A phenylalanine at the end of a helix, flanked by two acidic residues, is the landmark of this site on the HTH bat-type domain-containing protein from Halapricum. The binder is a nanobody. Its structures and the effects of its edits all come from computed predictions, not measurements.

Target sequence: MDDASVSIDAVSWTDSGPHVVPVDSVTAAQQATARYAVACGYYDDPRRAHLADIAAEFDRSKSAISQRLSAVERQLVRSFVDASDDPNDRIEC

Starting nanobody: QVQLQESGGGLVQAGGSLRLSCAVSGITFSRYIMYWYRQAPGKQRELVAIIYKKGLTWYADSAKGRFTISRDNTKNTVYLQMDNLKPEDTAVYYCNAMRGNDEYWGQGTQVTVSS

Here is the predicted structure of the unmutated complex.
């Protein structure tokens, strides 16, 4: 309960580890980008930074940064669901 | 000819301090994000710290409170100050520079922390 990463962990008796990022699923570049996006306020409401600000930091196009952040977001959402739900109870479209 | 050259490693007793340097030539250093990684024997290389172009920093949990990354754009050098060293900090430490699609690695410097 003393770990800041708890905000993205599913609540369970035994699985609230200090991190939710799967091993080998997020590259170093993706991690650096996500960390910068958080720090600069890209994910704040209201937003303190825009995609262009991140793109300038990494000397990449806005589309490349958007794709990089989407990949991280995808991993986080899947990790959240995996930690929250029994895989045998997943909804199928 | 891009060169990243780490220095400052060595043997130190637990509780001691070391300051690593990575001198960079052949690129416009101020336009690069700088990283420190480490690799202990038999383990995967792990990210230790990041310093962004504008000076924001990030640290792995194992380094927080003990390590400080800094950069001096006038000397084209990134530093890692390591305090309160522990035997588990024993590793080869590498600097890494990244900008867009450009990525460069140093050769590494050995840090050995004895009990």
């Amino acid at each position: 309960m003393d770990d800041a990463s708890v905000s993205i962990d599913a609540v369970s008796w035994t699985d609230s580890g200090p991190h939710v990022v799967p091993v080998d699923s997020v590259t170093a570049a993706q991690q650096a980008t996500a960390r910068y996006a958080v720090a600069c306020g890209y994910y704040d409401d209201p937003r303190r930074a825009h995609l262009a600000d991140i793109a300038a930091e990494f000397d990449r196009s806005k589309s490349a940064i958007s794709q990089r952040l989407s990949a991280v977001e995808r991993q986080l959402v899947r990790s959240f669901v995996d930690a929250s739900d029994d895989p045998n109870d997943r909804i199928e479209c | 000819q891009v060169q990243l050259q780490e220095s400052g490693g060595g043997l130190v007793q637990a509780g001691g301090s070391l300051r690593l340097s990575c001198a960079v030539s052949g690129i416009t250093f101020s336009r690069y994000i700088m990283y420190w990684y480490r690799q202990a024997p038999g383990k995967q290389r792990e990210l230790v710290a990041i310093i962004y172009k504008k000076g924001l920093t990030w640290y792995a949990d194992s380094a927080k409170g003990r390590f400080t990354i800094s950069r001096d754009n006038t000397k084209n050098t990134v530093y890692l100050q390591m305090d309160n060293l522990k035997p588990e900090d024993t590793a080869v430490y590498y600097c890494n520079a990244m900008r867009g699609n450009d990525e460069y690695w140093g050769q590494g410097t050995q840090v050995t922390v004895s009990s």

Numbering runs sequentially along each chain, without an antibody scheme. That phenylalanine is the target's Phe58, and at the start the binder's Ile33 and Tyr52 rest against it while Gly100 hydrogen bonds to its backbone. Nearby, CDR2 lies along a target helix bearing Ala32, Arg35 and Tyr36. Each variant is built on and compared with the working design, meaning the best so far.

Were the binder to take on I33Y, the predicted result would be a large loss of binding. Ile33 in CDR1 sits against the target's Phe58, and with tyrosine there the complex has no reliable modelled arrangement. The space beside Phe58 probably suits a compact aliphatic group better than a long ring.

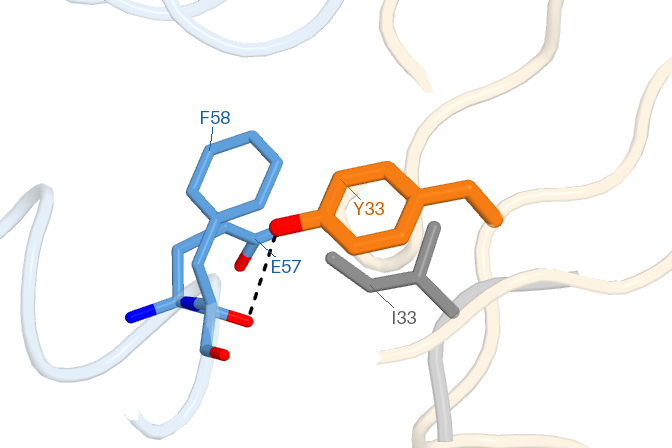
I33Y beside target Glu57 and Phe58, with the old side chain gray, the new one orange and target residues blue. Throughout, dashed lines are the polar contacts of just the one model drawn; the discussion ignores those that don't recur across predictions.

Quick pass on Y52F: it seems binding-neutral in the prediction. Removing this CDR2 hydroxyl costs the hydrogen bond to the backbone of target Ala32 and the packing there, but the ring still meets Tyr36, Glu57 and Phe58. That suggests the ring does most of the work. The working design keeps tyrosine.

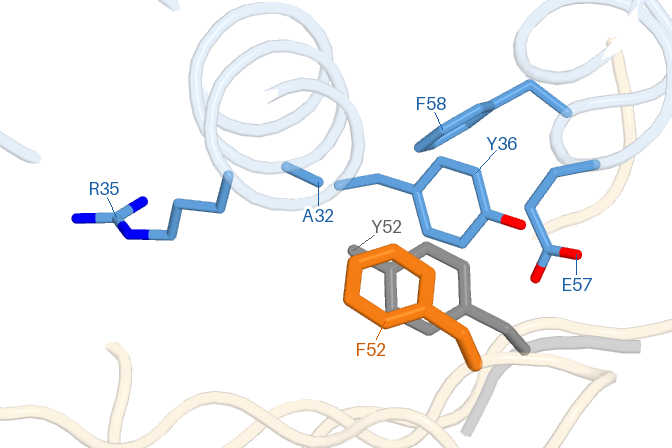
Y52F among target Ala32, Arg35, Tyr36, Glu57 and Phe58.

Owing to Y52W/L56H, the complex is predicted to weaken. Tryptophan keeps the tyrosine's packing partners and adds target Arg35, but loses the bond to Ala32. Histidine, like the leucine it replaces, lies against target Tyr36, and the binder's Met98 gains contact with target Ala29. Extra bulk at 52 or extra polarity at 56 could be responsible.

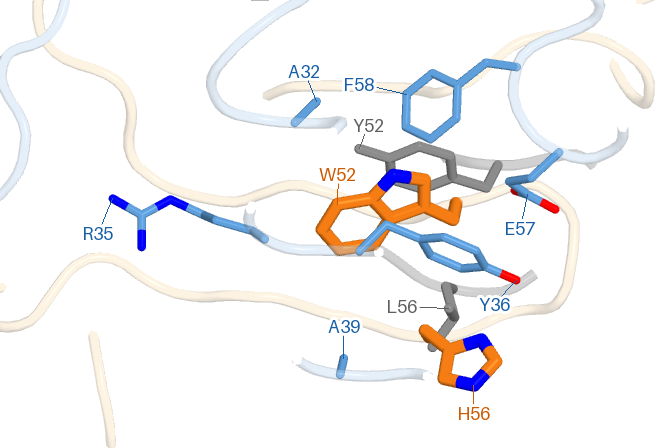
Y52W/L56H with target Ala32, Arg35, Tyr36, Ala39, Glu57 and Phe58.

It is G100Y whose consequences come next: predicted binding worsens sharply. Gly100 in CDR3 pairs backbone to backbone with target Phe58, and the tyrosine version cannot be placed with confidence. Such a close approach between main chains may leave little room for a side chain.

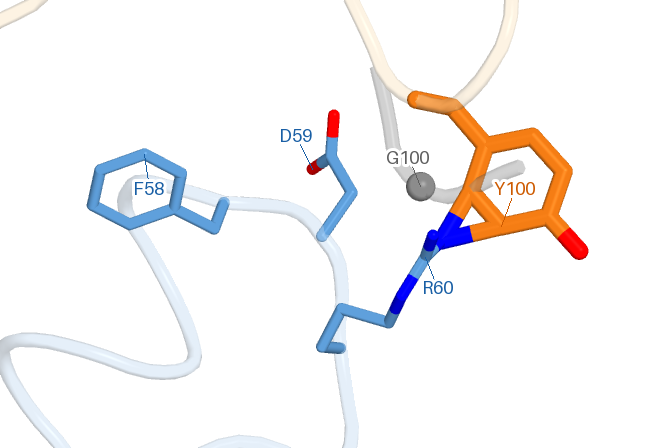
G100Y near target Phe58, Asp59 and Arg60.

Carrying G100I, the binder is expected to attach far less firmly. Again no dependable pose emerges, so the trouble extends beyond aromatic rings. Glycine permits backbone angles that a branched residue resists, and the loop may need them to bond with target Phe58.

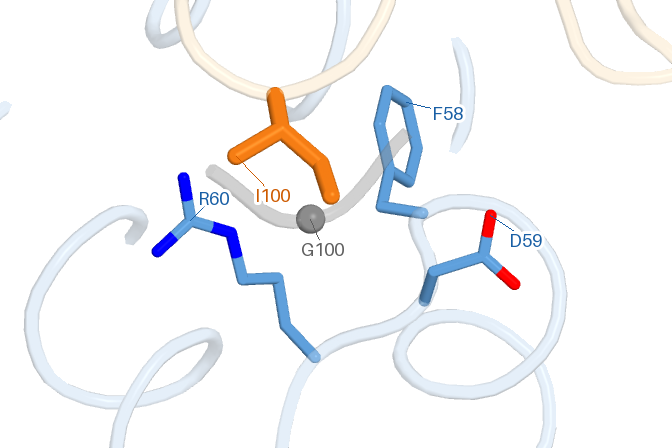
G100I near target Phe58, Asp59 and Arg60.

Were the binder to take on Y52F/G100V, predicted binding would fall. Phe52 behaves as before, while Val100 loses the backbone bond and only grazes target Phe58, Asp59 and Arg60. The binder's Ile50 and Arg99 lose their packing on Ala32 and Asp59 respectively, although its Lys53 gains a salt bridge to Asp59 and its Leu56 reaches target Cys40. Since Y52F alone is neutral, valine is the likely cause.

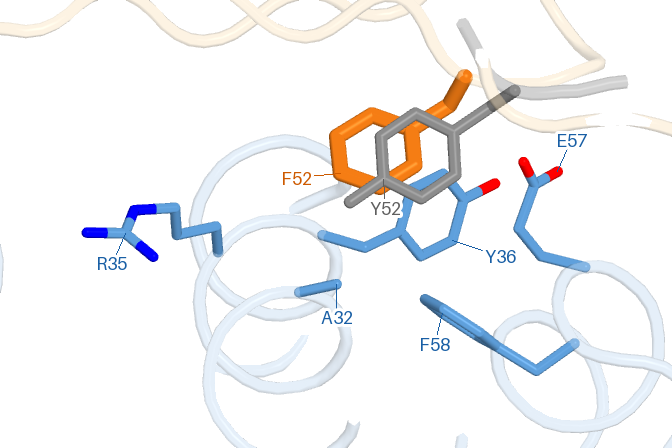
The Y52F edit of this pair, with target Ala32, Arg35, Tyr36, Glu57 and Phe58.

Quick pass on K53Y/N101S: it seems to hurt modelled binding badly. The binder's Lys53 hydrogen bonds to the backbone of target Ala56 and Glu57, while its Asn101 merely brushes Arg60. The variant has no trustworthy pose. Lysine suits the exposed carbonyls at a helix end, making its loss the stronger suspect, though the edits are not separated.

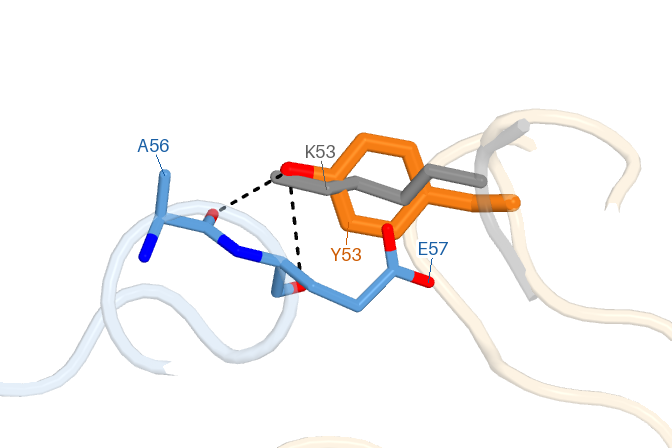
The K53Y edit beside target Ala56 and Glu57.

Owing to I33V/N101L, the modelled complex weakens. Valine still touches target Phe58, and leucine settles against target Arg60, which asparagine hardly reached. The contacts do not explain the loss, though the shorter valine may cover Phe58 less fully.

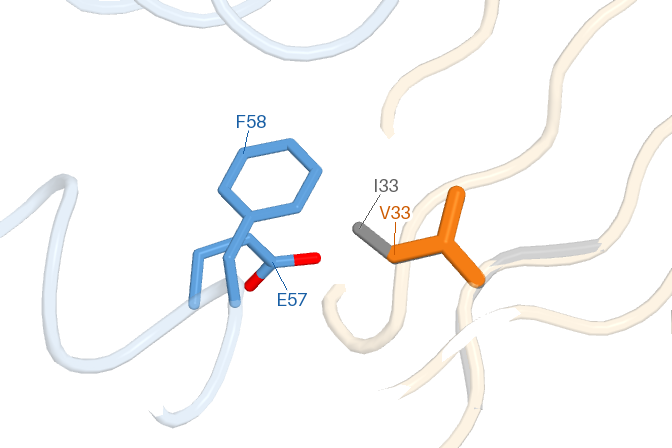
I33V by target Glu57 and Phe58, with the old binder laid onto the new pose.

With R99F as the edit in question, predicted binding worsens. Arg99 in CDR3 lies against target Asp59 and forms a salt bridge with it. Phenylalanine offers that carboxylate no charge partner, which may be why the binder's placement becomes uncertain.

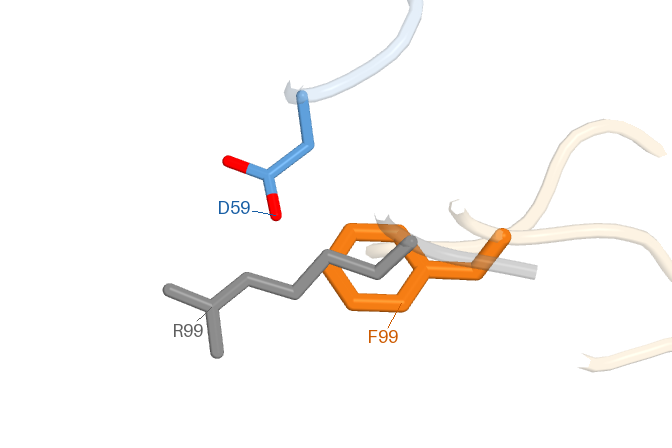
R99F opposite target Asp59.

Carrying I33Y/R99L, the binder is predicted to attach much less firmly. No convincing pose remains. Leucine cannot replace the salt bridge to target Asp59, but I33Y is already very damaging alone, so leucine's share is unknown.

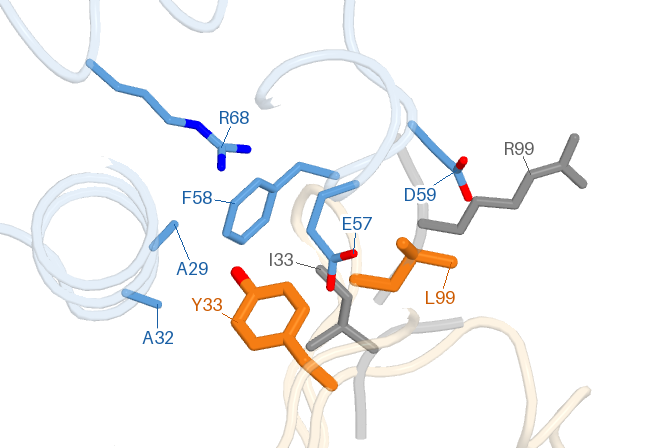
I33Y/R99L with target residues including Glu57, Phe58 and Asp59.

Were the binder to take on K54R, the expected result would be essentially no change in binding. Both side chains only skim target Tyr36 and Glu57. Trading one positive residue for another at the rim apparently matters little, and the starting sequence remains the working design.

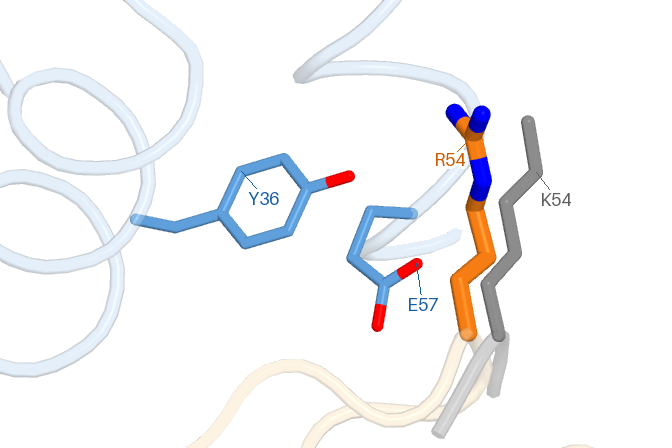
K54R near target Tyr36 and Glu57.

Quick pass on I50T: computed binding seems about the same. Ile50 touches target Ala32, whereas the smaller, more polar threonine finds no lasting partner. That contact appears dispensable, but the edit is not carried forward.

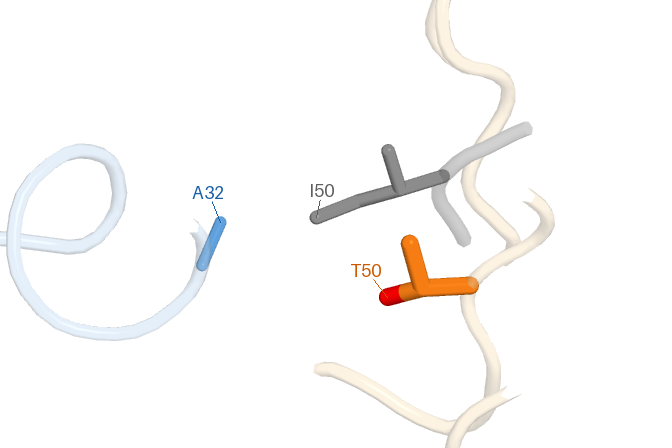
I50T beside target Ala32.

Owing to W58S, the complex is predicted to strengthen. The binder's tryptophan simply leans on target Arg35, while serine keeps contact and adds a hydrogen bond. The pose shifts, the backbone of binder Tyr59 also bonds to Arg35, and binder Lys53 forms a salt bridge with target Asp59. Removing the bulky ring plausibly lets the arginine reach polar partners. W58S joins the working design.

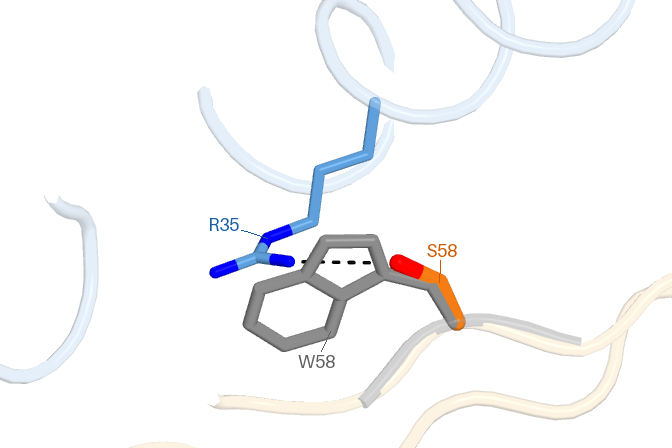
W58S at target Arg35, with the old binder laid onto the new pose.

It is K53S that is considered here: modelled binding worsens. Serine hydrogen bonds to target Glu57, but gives up lysine's packing there, its bonds to the Ala56 and Glu57 backbone, and its salt bridge to Asp59. The pose moves, and a new bond from the binder's Gly100 backbone to target Arg60 does not compensate. Reach and positive charge probably both count at this acidic helix end.

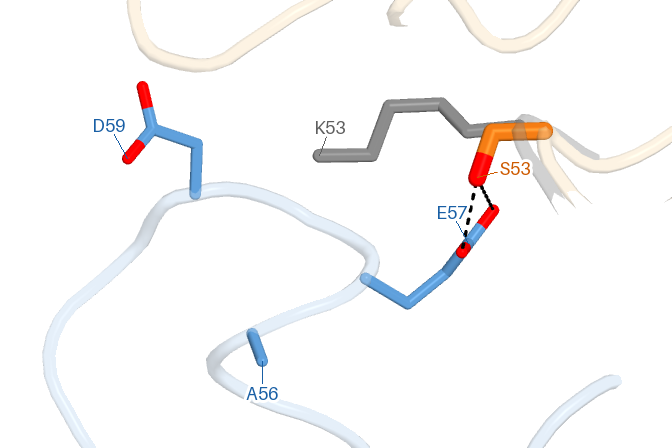
K53S with target Ala56, Glu57 and Asp59.

Carrying Y52F on top of W58S, the binder is expected to attach more firmly. In this background Tyr52 bonds to the backbone of target Ala32 and Tyr36. Phenylalanine drops those bonds but stays against Tyr36, Glu57 and Phe58, and binder Leu56 gains contact with target Cys40. Perhaps burying the hydroxyl costs more than its bonds repay in the shifted pose. The edit was neutral earlier, which shows why retesting after a pose change is worthwhile. The working design becomes Y52F/W58S.

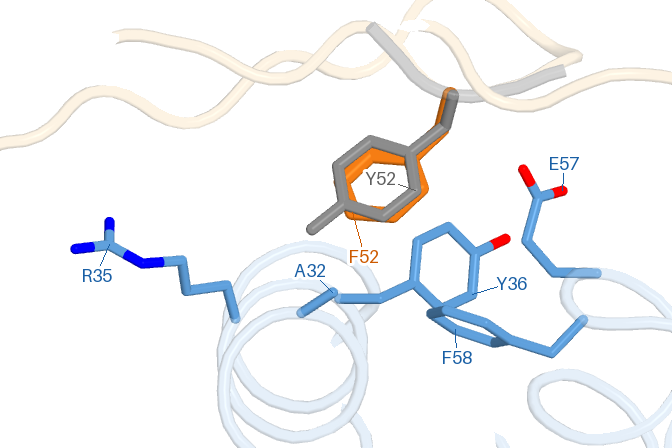
Y52F amid target Ala32, Arg35, Tyr36, Glu57 and Phe58.

Were the binder to take on Y35G/N101Y, the predicted result would be improved binding. Glycine gives up Tyr35's contact with target Ala32. Asn101 by now hydrogen bonds to target Arg60, and tyrosine keeps such a bond while adding packing, as aromatic rings often do with arginine. The binder's Tyr37 and Met98 gain contact with target Ala28, and its Leu47 with Gln31, while the Lys53 salt bridge and the Leu56 contact with Cys40 disappear. Room made at 35, the new ring at 101, or both could explain the gain. Both edits enter the working design.

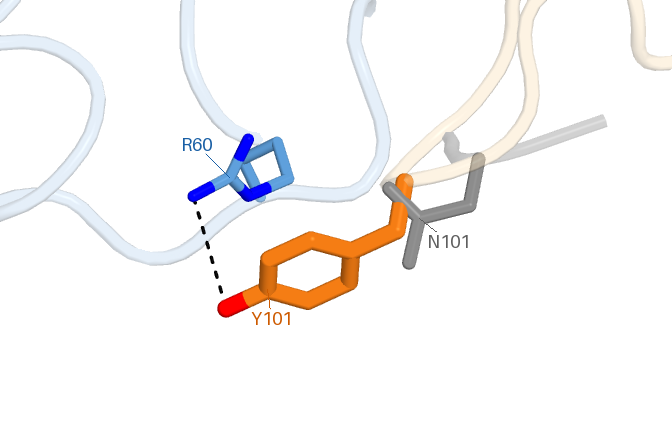
The N101Y edit beside target Arg60.

Quick pass on M98F/R99K: it seems to hurt predicted binding severely. The binder's flexible Met98 spreads over target Ala28, Ala29 and Ala32, whereas phenylalanine keeps only Ala32 and adds Phe58. Lys99 still touches target Asp59 but forms no salt bridge, and framework Trp105 leaves target Ala28. Either edit could be at fault, and keeping a charge evidently does not guarantee keeping its pairing.

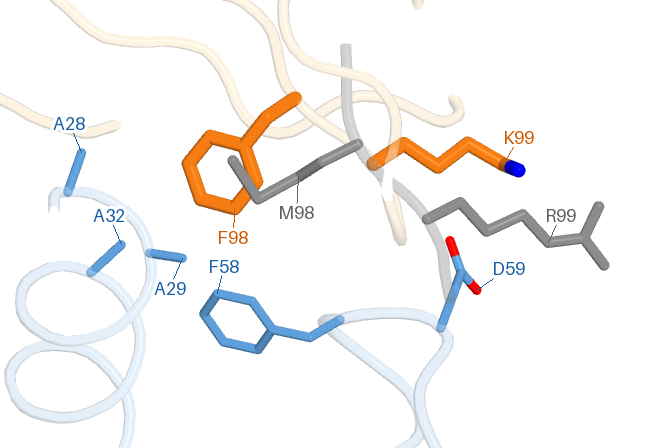
M98F/R99K with target Ala28, Ala29, Ala32, Phe58 and Asp59.

Owing to I50Y, the computed complex weakens. Where isoleucine meets just target Ala32, tyrosine also reaches Gln31 and Arg35 and bonds to the Ala28 backbone. However, binder Trp105 loses its hold on Ala28. Given that threonine was tolerated earlier, crowding by the larger ring is a reasonable guess.

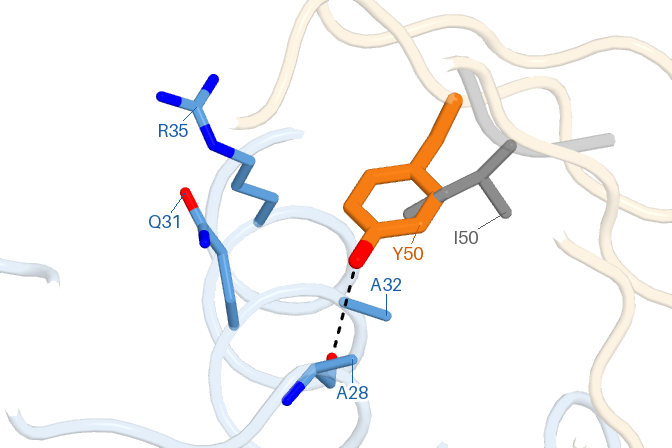
I50Y against target Ala28, Gln31, Ala32 and Arg35.

It is K53Y/Y101N whose consequences follow: predicted binding worsens. Tyr53 retains its main-chain bond and packing with target Glu57 but loses lysine's bonds to the Ala56 and Glu57 backbone. Asn101 keeps a hydrogen bond to target Arg60 without the ring's packing. Each edit removes something, so the loss cannot be pinned on either.

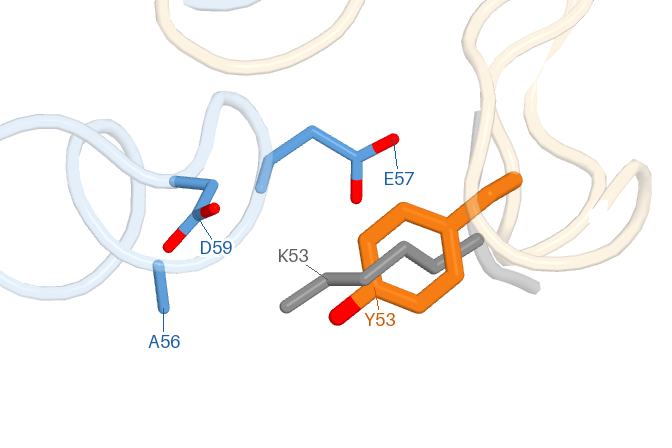
The K53Y edit with target Ala56, Glu57 and Asp59.

The best design overall is Y35G/Y52F/W58S/N101Y. It is predicted to bind far better than the start, with a confidently modelled interface.

Final sequence: QVQLQESGGGLVQAGGSLRLSCAVSGITFSRYIMGWYRQAPGKQRELVAIIFKKGLTSYADSAKGRFTISRDNTKNTVYLQMDNLKPEDTAVYYCNAMRGYDEYWGQGTQVTVSS

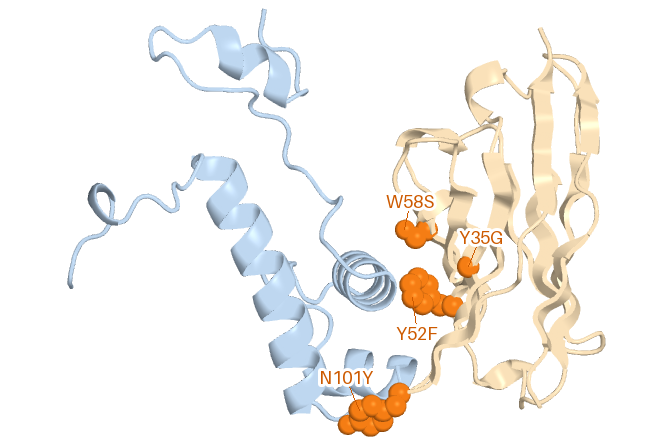
The whole final complex, with the target pale blue, the binder pale orange and side chains that differ from the start as orange spheres.

The predictions favor a binder that fits closely around the target's Glu57 and Phe58, using isoleucine at 33, phenylalanine at 52 and glycine at 100 for the backbone pairing. Beside that core, they favor long, positive side chains: Lys53 for the target's helix-end carbonyls and Arg99 for its Asp59. The target's Arg35 is best served by a small hydrogen-bonding residue at binder position 58. Tyrosine at 101, against target Arg60, is favored together with glycine at 35, leaving the binder's flexible Met98 and framework Tyr37 and Trp105 to cover the alanine-rich patch around target Ala28.

Binder position 54 tolerates arginine, and 50 tolerates a smaller residue. The predictions argue against tyrosine at 33 or 50, any of the tested side chains at 100, and giving up the lysine at 53 or the arginine at 99. On this surface, a larger side chain that touches more residues often still lowers predicted binding.